Antibody Fv Substitutions on an Archaeal Methyltransferase Domain

The target is a methyltransferase domain-containing protein from Archaea, and the sequence shown may be only one domain of it. The binder is an antibody Fv, a VH paired with a VL. Every structure and outcome here comes from computation, not from an assay, so whether any of these designs really binds is unknown. Residues are numbered sequentially along each chain as shown.

Target sequence: MISKMHIEASDKILDMGAGTGRNVLLMLEYLEKGEVIGLEVGAEMKTQFGENASQYDNLTFRVLRIEQELPFEGAIDKVFISFTLHGFKQKDRINIIENAHRALKTGGKFFILDYNEFDLSKKPAFVGLYLV

Starting design: VH: DVQLQESGPSLVKPSQTLSLTCSVTGDSIRYSSWSWIRKFPGNRLEYMGYVDDEDNTYYNPSLKSRISITRDTSKNQYYLDLNSVTTEDTATYYCANRAGFYWGQGTLVTVSA VL: DIVLTQSPATLSVTPGNSVSLSCRASQSIKNVLHWYQQKSHESPRLLIKYASTSLSGIPSRFSGSGSGTDFTLSINSVETEDFGMYFCQQKYSSPKTFGGGTKLEIK

Backbone model:
Amino acid sequence: MISKMHIEASDKILDMGAGTGRNVLLMLEYLEKGEVIGLEVGAEMKTQFGENASQYDNLTFRVLRIEQELPFEGAIDKVFISFTLHGFKQKDRINIIENAHRALKTGGKFFILDYNEFDLSKKPAFVGLYLV
Amino acid sequence: DVQLQESGPSLVKPSQTLSLTCSVTGDSIRYSSWSWIRKFPGNRLEYMGYVDDEDNTYYNPSLKSRISITRDTSKNQYYLDLNSVTTEDTATYYCANRAGFYWGQGTLVTVSA
Amino acid sequence: DIVLTQSPATLSVTPGNSVSLSCRASQSIKNVLHWYQQKSHESPRLLIKYASTSLSGIPSRFSGSGSGTDFTLSINSVETEDFGMYFCQQKYSSPKTFGGGTKLEIK
């Protein structure tokens, strides 16, 4: 999954709804000068990384609601969201997509991994949806 | 192509505040963490602290209330203020990103009467 | 505070020979140890992160090993551009600390 993003070692990545942090750890393996910003509303990700969070100098964890206005503008190389959009109402999904678009640099890419009944057609770039 | 450059006075008198600027080009400082490190005469390095993307700070306890690290995202700069300096604060001061991949060239600050 | 003790303080070596630089922590830091090179009049350069992970662009003659309290930076077949200071740094526990350095110099 993460290998399909073609992460460059210098990428700045925004993971919208990072969950348990599994994908963040995989992304970090591809990074050298790059960084990951993980967004979550719950304490579960913070607990998962709590004892080791300070050890990752290129990982930032922030508690933000991804369907609300986010502070990222034109600064992110790749935005990733997995198994998260299906749990939101359509209005909120639109807000999340707009937040991702606003966060991306020119030429940045938005990657969505979700259930197959969810199809996104209007993005700068995306990998697609997965059937469960 | 991220570059960091320290600027400020090279000579500061004891009891004064040492104030340095780090100017960053090639990326925005807004979404990352930025640090200050110093090297004393005799090659000892000390990690001074950092400021993160939410303006939270970490300071080395050895510097406690003497240190302040701040940023101005509109100028793409971040700053070191070190209060009440003594001759023991004579060092080369570096700005760097928190991960330590990008460093400025360093600036020697001498504290002398 | 976690103290990092680097030894030896100075290593004199003829180019082409191999060396090992030691960094010992006063308590376990798992693998959260980083190695920097600093040549005269230059800024520090990160060589190795997390004890053994080399950065891209770092020559393959540099390698790191160890965990817990004992760490080693190895340089196989030292070249003239390798002379300078080498520092270890731990980021396991606050305050983040550096070792006292090893000077690698021409014999």
């Amino acid at each position: 999954m993460i290998s399909k993003m073609h992460i460059e070692a210098s990428d700045k990545i925004l993971d919208m709804g990072a969950g348990t942090g599994r994908n963040v750890l995989l992304m970090l393996e591809y990074l050298e000068k790059g960084e990951v910003i993980g967004l979550e509303v719950g304490a579960e990700m913070k607990t998962q990384f709590g004892e080791n969070a300070s050890q990752y100098d290129n990982l930032t964890f922030r508690v933000l609601r991804i369907e609300q206005e986010l502070p990222f503008e034109g600064a992110i190389d790749k935005v990733f969201i997995s198994f998260t959009l299906h749990g939101f109402k359509q209005k909120d999904r639109i807000n999340i997509i707009e937040n991702a678009h606003r966060a991306l640099k020119t030429g940045g890419k938005f990657f969505i991994l979700d259930y197959n009944e969810f199809d996104l057609s209007k993005k700068p770039a995306f990998v697609g949806l997965y059937l469960v | 192509d991220v570059q960091l450059q320290e600027s400020g006075p090279s000579l500061v008198k004891p009891s004064q505040t040492l104030s340095l600027t780090c100017s960053v080009t090639g990326d925005s400082i807004r979404y990352s963490s930025w640090s200050w490190i110093r090297k004393f005469p005799g090659n000892r390095l000390e990690y001074m602290g950092y400021v993160d993307d939410e303006d939270n700070t970490y300071y080395n306890p050895s510097l406690k209330s003497r240190i302040s690290i701040t940023r101005d995202t509109s100028k793409n700069q971040y700053y070191l203020d070190l209060n009440s300096v003594t001759t023991e604060d004579t060092a080369t001061y570096y700005c760097a990103n928190r991960a330590g991949f990008y460093w400025g060239q360093g600036t020697l600050v001498t504290v002398s009467a | 505070d976690i103290v990092l003790t680097q030894s030896p303080a100075t290593l004199s070596v003829t180019p082409g020979n191999s060396v090992s630089l030691s960094c010992r922590a006063s308590q376990s830091i798992k693998n959260v140890l980083h190695w920097y090179q600093q040549k005269s009049h230059e800024s520090p350069r990160l060589l190795i992160k997390y004890a053994s992970t080399s950065l891209s662009g770092i020559p393959s003659r540099f390698s790191g090993s160890g965990s817990g309290t004992d760490f080693t930076l190895s340089i196989n077949s030292v070249e003239t551009e390798d002379f300078g200071m080498y520092f270890c740094q731990q980021k396991y526990s606050s305050p983040k600390t550096f070792g006292g350095g090893t000077k690698l110099e021409i014999k």

The starting design sits across loops and strands of the target, with a short helical stretch at Ser54 and Gln55. In CDR-H1, VH Tyr31 rests against target Phe72 and Ala75 and hydrogen-bonds to the backbone of Pro71 and Glu73, while VH Asp27 forms a salt bridge with target Lys12. In CDR-H2, VH Asp53 and Glu54 both pair with target Arg62. In CDR-H3, VH Arg98 pairs with target Asp57, and VH Phe101 lies against target Glu32 and Lys33. The VL covers the neighbouring surface: Lys91 also pairs with Asp57, Tyr50 hydrogen-bonds to the backbone of Gln55, and Leu55 and Ser56 meet Glu32. This design is the first incumbent.

1. Q: What happens when VH R98K in CDR-H3 is combined with VL Y50F in CDR-L2?
A: Predicted binding is improved, and this mutant becomes the incumbent. VH Lys98 keeps both the salt bridge and the packing that Arg98 had with target Asp57. VL Phe50 gives up Tyr50's hydrogen bond to the backbone of Gln55 and packs on target Tyr56 instead. A plausible reason is that an aromatic ring without a hydroxyl suits a neighbouring tyrosine, though the pair is not tested separately.

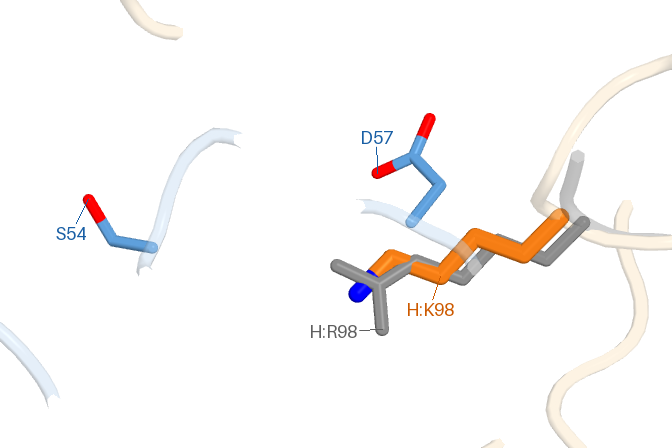
Close-up of VH R98K with target Ser54 and Asp57; the old side chain is gray, the new one orange and the target's residues blue. Each close-up shows one of several predicted models, with close polar atoms joined by dashes; only those that persist from model to model count as bonds in the text.

2. Q: Can CDR-H1 take a positive charge through VH S28K while CDR-L2 takes a smaller side chain through VL F50L?
A: This mutant scores below the incumbent, which stays. VH Ser28 only grazes target Lys12, whereas Lys28 gains a hydrogen bond to the backbone of Glu73. On the VL side, Phe50's packing on target Tyr56 disappears, and Leu50 makes only slight contact with Gln55. Losing the aromatic ring may outweigh the new hydrogen bond, but the two substitutions are not separated.

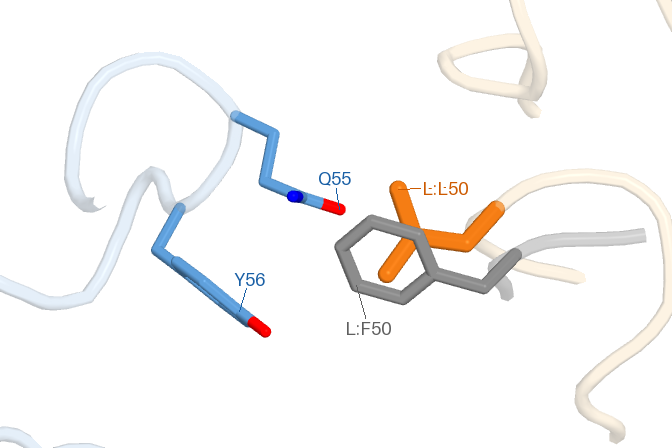
Close-up of VL F50L with target Gln55 and Tyr56.

3. Q: How does the VL respond to L55I / S56G in CDR-L2 together with Y92F in CDR-L3?
A: Predicted binding is essentially unchanged, so the incumbent stays. Ile55 touches target Glu32 more lightly than Leu55 does. Gly56 keeps the backbone hydrogen bond to Glu32 but has no side chain to supply Ser56's second one. Tyr92's faint contact with target Gln55 vanishes, while the unaltered Phe50 now packs on Gln55. That gain perhaps offsets the small losses.

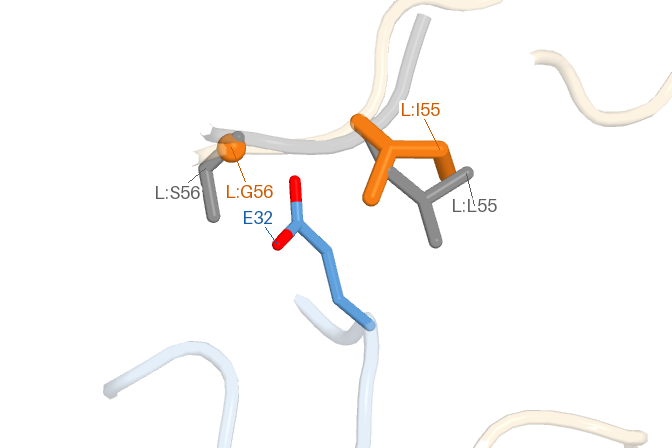
Close-up of VL S56G and L55I with target Glu32.

4. Q: What if CDR-H1 carries VH D27E / Y31R, one acid exchanged for a longer one and a tyrosine for an arginine?
A: The mutant scores far below the incumbent, which is kept. Asp27 had a salt bridge with target Lys12, and Tyr31 had its packing on Phe72 and Ala75 plus hydrogen bonds to the backbone of Pro71 and Glu73. Neither new side chain is placed reliably by the model, so no replacement contacts can be read. Arginine's lack of an aromatic ring may be part of the problem; the share due to Glu27 is unknown.

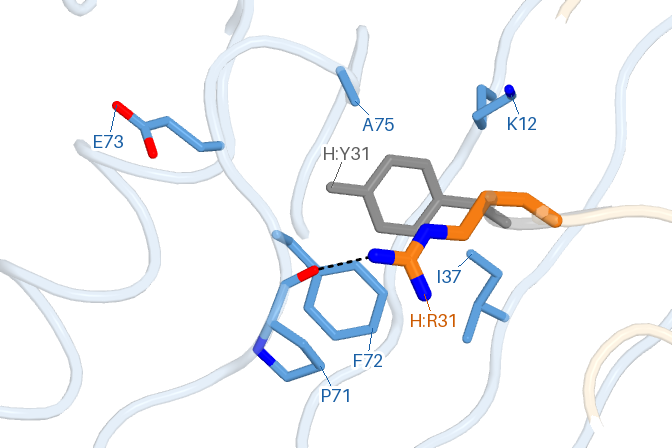
Close-up of VH Y31R with target Lys12, Ile37, Pro71, Phe72, Glu73 and Ala75.

5. Q: What does VH S28T in CDR-H1 do alongside VH E54I in CDR-H2, which replaces an acid with a greasy side chain?
A: Predicted binding is improved, and the new mutant takes over as the incumbent. Thr28 still only brushes the target, at Lys12 and Ala75. Ile54 loses Glu54's salt bridge with target Arg62 but still packs on that residue, and VH Asp52 gains a salt bridge with it. One inference is that Arg62 has enough acidic partners nearby to spare Glu54's charge.

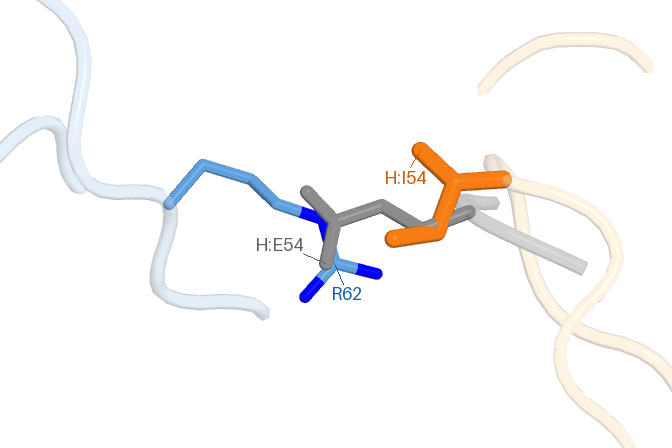
Close-up of VH E54I with target Arg62.

6. Q: Does VH Y31R fare differently in the new incumbent when it is paired with VL N31S in CDR-L1?
A: It does not: the mutant scores far below the incumbent, which remains in place. Tyr31's packing and backbone hydrogen bonds are again replaced by an arginine with no dependable position. VL Asn31 has no steady target contact to lose, and Ser31 is not placed reliably either. The repeated large drop makes the loss of the tyrosine the likelier cause, although Y31R is never tested alone.

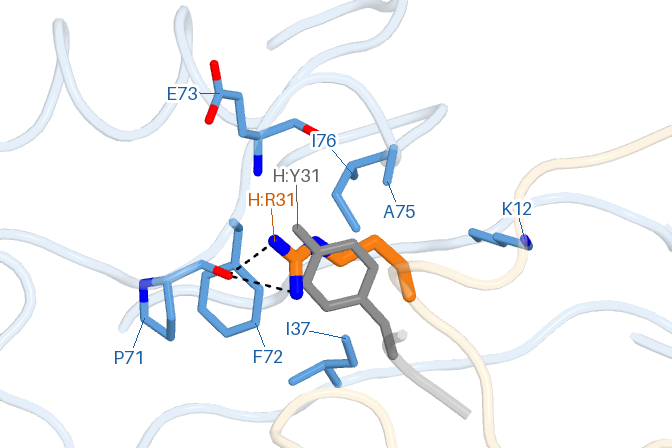
Close-up of VH Y31R with target Lys12, Ile37, Pro71, Phe72, Glu73, Ala75 and Ile76.

7. Q: Can polar side chains serve at two packing positions, with VH F101K in CDR-H3 and VL V32H in CDR-L1?
A: Predicted binding is greatly reduced, and the incumbent stands. Phe101 lies against target Glu32 and Lys33, and Val32 against target Gln55. The model gives no trustworthy placement for either replacement. Lysine cannot reproduce a broad aromatic surface, which may explain some of the drop, but the two substitutions cannot be told apart.

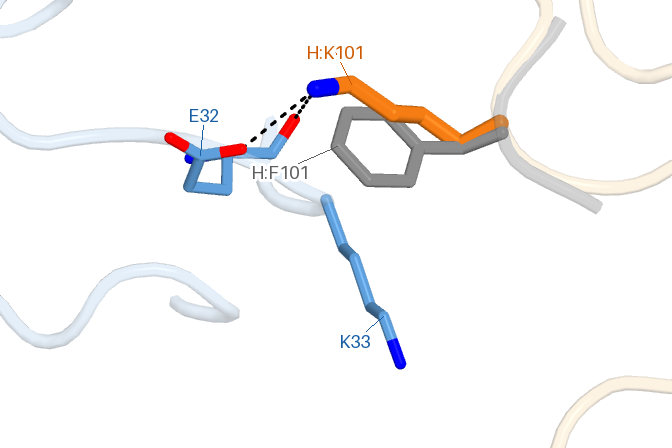
Close-up of VH F101K with target Glu32 and Lys33.

8. Q: Is a larger aromatic enough in CDR-H1, with VH Y31W joined by VL V32S in CDR-L1 and VL L55R in CDR-L2?
A: This mutant falls below the incumbent, which is retained. Trp31 packs on target Pro71, Phe72 and Ala75 but lacks Tyr31's hydrogen bonds to the backbone of Pro71 and Glu73. Ser32 and Arg55 only skim Gln55 and Glu32, where Val32 and Leu55 had packed. VL Ser56 also loses its side-chain hydrogen bond to Glu32. The missing tyrosine hydroxyl is one likely contributor among several.

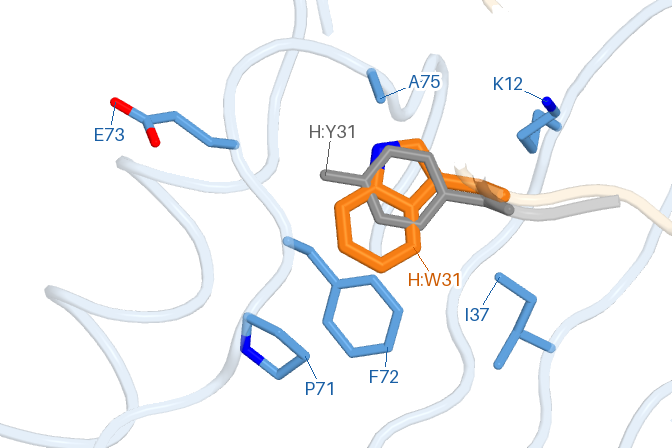
Close-up of VH Y31W with target Lys12, Ile37, Pro71, Phe72, Glu73 and Ala75.

9. Q: What follows from three VH substitutions, T28S in CDR-H1, I54L in CDR-H2 and A99L in CDR-H3?
A: Predicted binding is reduced, and the incumbent holds. Ser28 loses even Thr28's light touch on Lys12 and Ala75, while Leu54 still packs on target Arg62. The clearest shift is at position 99, where Ala99 packs on target Asp57 but Leu99 packs on Lys33 and Asn58. The bulkier side chain may disturb a close fit, though the combination leaves this open.

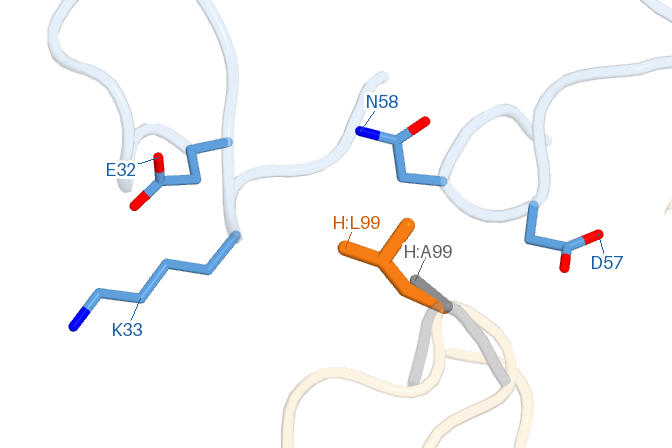
Close-up of VH A99L with target Glu32, Lys33, Asp57 and Asn58.

10. Q: What if two positions return to their starting residues, VH I54E in CDR-H2 and VL F50Y in CDR-L2, with VL S52T added in CDR-L2?
A: The result is far below the incumbent, which stays. Yet Glu54 regains the salt bridge with target Arg62 while still packing on it, and Tyr50 regains the hydrogen bond to the backbone of Gln55 while still packing on Tyr56. Neither Ser52 nor Thr52 has a steady target contact. The listed contacts do not explain so large a drop.

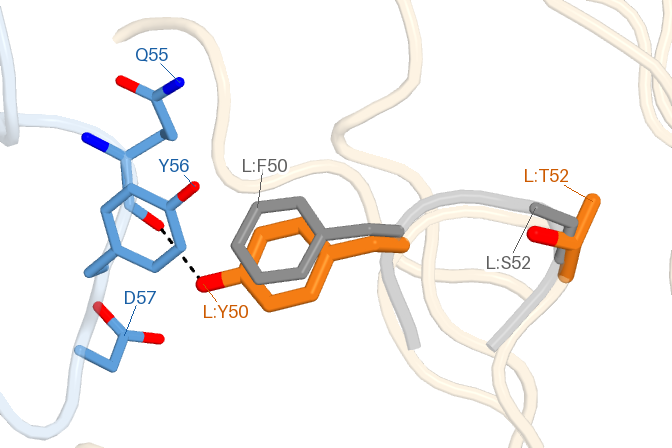
Close-up of VL F50Y and S52T with target Gln55, Tyr56 and Asp57.

11. Q: How does CDR-H3 tolerate VH K98H / Y102I?
A: This mutant scores below the incumbent, so nothing is carried forward. His98 still packs on target Asp57 but has a hydrogen bond where Lys98 had a salt bridge. Ile102 merely grazes Lys33, on which Tyr102 packs. Histidine's weaker hold on a positive charge may cost something here, but either substitution could be responsible.

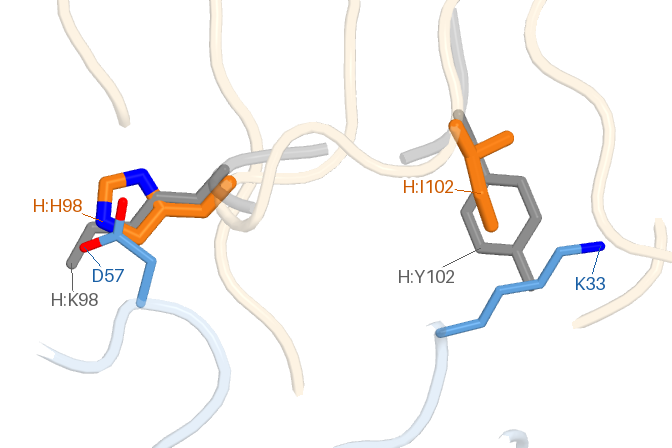
Close-up of VH K98H and Y102I with target Lys33 and Asp57.

12. Q: What happens with VH Y31D in CDR-H1, VL S56A in CDR-L2 and VL K91N in CDR-L3?
A: Predicted binding is greatly reduced, and the incumbent remains. Asp31 makes only faint contacts, having lost Tyr31's packing and hydrogen bonds. Ala56 keeps the backbone hydrogen bond to target Glu32 but not the side-chain one. Asn91 replaces Lys91's salt bridge with hydrogen bonds to Asp57 and to the backbone of Gln55. VH Arg30 gains a hydrogen bond to the backbone of Glu73. The small, charged Asp31 probably cannot stand in for an aromatic ring, though its share is not isolated.

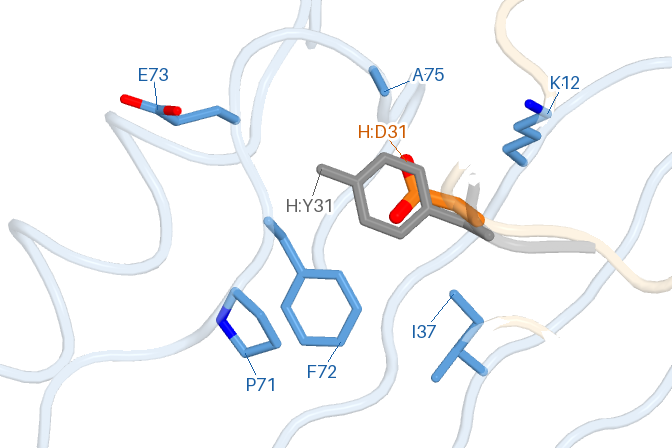
Close-up of VH Y31D with target Lys12, Ile37, Pro71, Phe72, Glu73 and Ala75.

13. Q: What do VH G100Q in CDR-H3 and VL S94Y / K96R in CDR-L3 do together?
A: The mutant scores above the incumbent and replaces it. Gln100, like Gly100, has no steady target contact, and Tyr94 adds only a light touch on target Ser54 and Asp57. Arg96 keeps Lys96's salt bridge with Asp57 and adds a hydrogen bond to the backbone of Ser54. The unaltered VH Ser32 also gains a hydrogen bond to Lys12. Arginine's extra hydrogen-bonding capacity may help, but the three substitutions are tested only as a set.

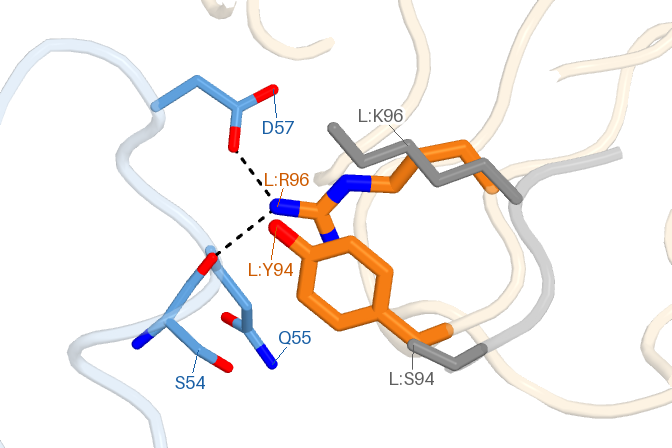
Close-up of VL K96R and S94Y with target Ser54, Gln55 and Asp57.

14. Q: Can the VL trade polar groups for greasy ones through K49L in the framework and S56V in CDR-L2?
A: Predicted binding is reduced, and the incumbent stays. Leu49 loses Lys49's hydrogen bond to the backbone of target Leu31. Val56 keeps its backbone hydrogen bond to Glu32 and packs there, but lacks serine's side-chain hydrogen bond. Contacts also fade elsewhere: VH Ser32 with Lys12, VH Ala99 with Asp57, and VL Arg96 with the backbone of Ser54. Lost polar contacts are a reasonable explanation, shared between the two substitutions.

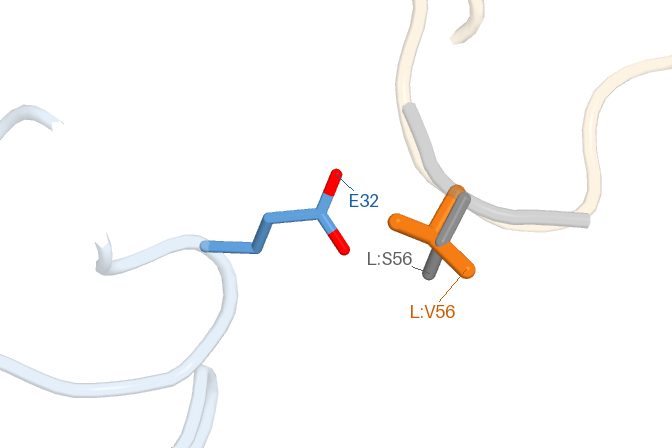
Close-up of VL S56V with target Glu32.

The overall best is the mutant carrying VH G100Q and VL S94Y / K96R on top of the earlier gains, VH R98K / S28T / E54I and VL Y50F. It scores far above the starting design, and its interface is modelled with confidence.

Final design: VH: DVQLQESGPSLVKPSQTLSLTCSVTGDTIRYSSWSWIRKFPGNRLEYMGYVDDIDNTYYNPSLKSRISITRDTSKNQYYLDLNSVTTEDTATYYCANKAQFYWGQGTLVTVSA VL: DIVLTQSPATLSVTPGNSVSLSCRASQSIKNVLHWYQQKSHESPRLLIKFASTSLSGIPSRFSGSGSGTDFTLSINSVETEDFGMYFCQQKYSYPRTFGGGTKLEIK

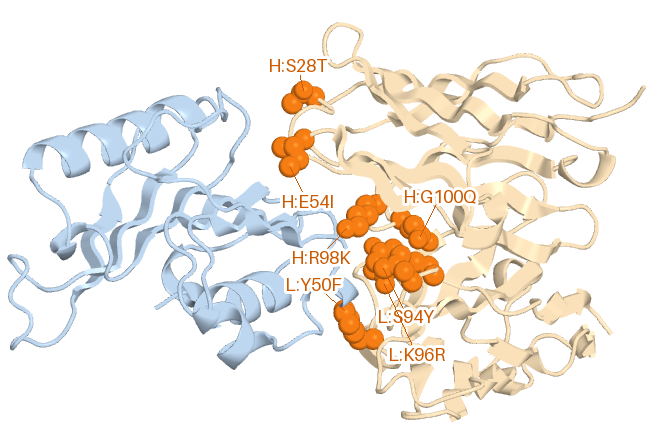
The whole final complex, with the target pale blue, the binder pale orange and the side chains that differ from the start shown as orange spheres.

What does this target want from a binder? The predictions most consistently favor tyrosine at VH 31, which combines an aromatic ring against Phe72 and Ala75 with hydrogen bonds to the nearby backbone. Arginine, aspartate and tryptophan there all appear in mutants that score lower, though always with companions. Around Asp57, the predictions favor positive side chains: lysine at VH 98 and VL 91, and arginine at VL 96. Arg62 wants acids at VH 52 and 53, while isoleucine at VH 54 belongs to an improved pair; glutamate returns there only in a much poorer combination. Phenylalanine looks suitable at VL 50 beside Tyr56, with leucine and tyrosine both appearing in lower-scoring sets.

Other lessons are more tentative. It seems prudent to keep the aromatic residues at VH 101 and 102, the small alanine at VH 99, valine at VL 32 and lysine at VL 49, since each is replaced only in mutants that score lower. VL 55 and 56 look more forgiving, because one set altering both leaves predicted binding unchanged. What to avoid, above all, is giving up the tyrosine at VH 31, or counting a new contact as a gain without asking what it replaces.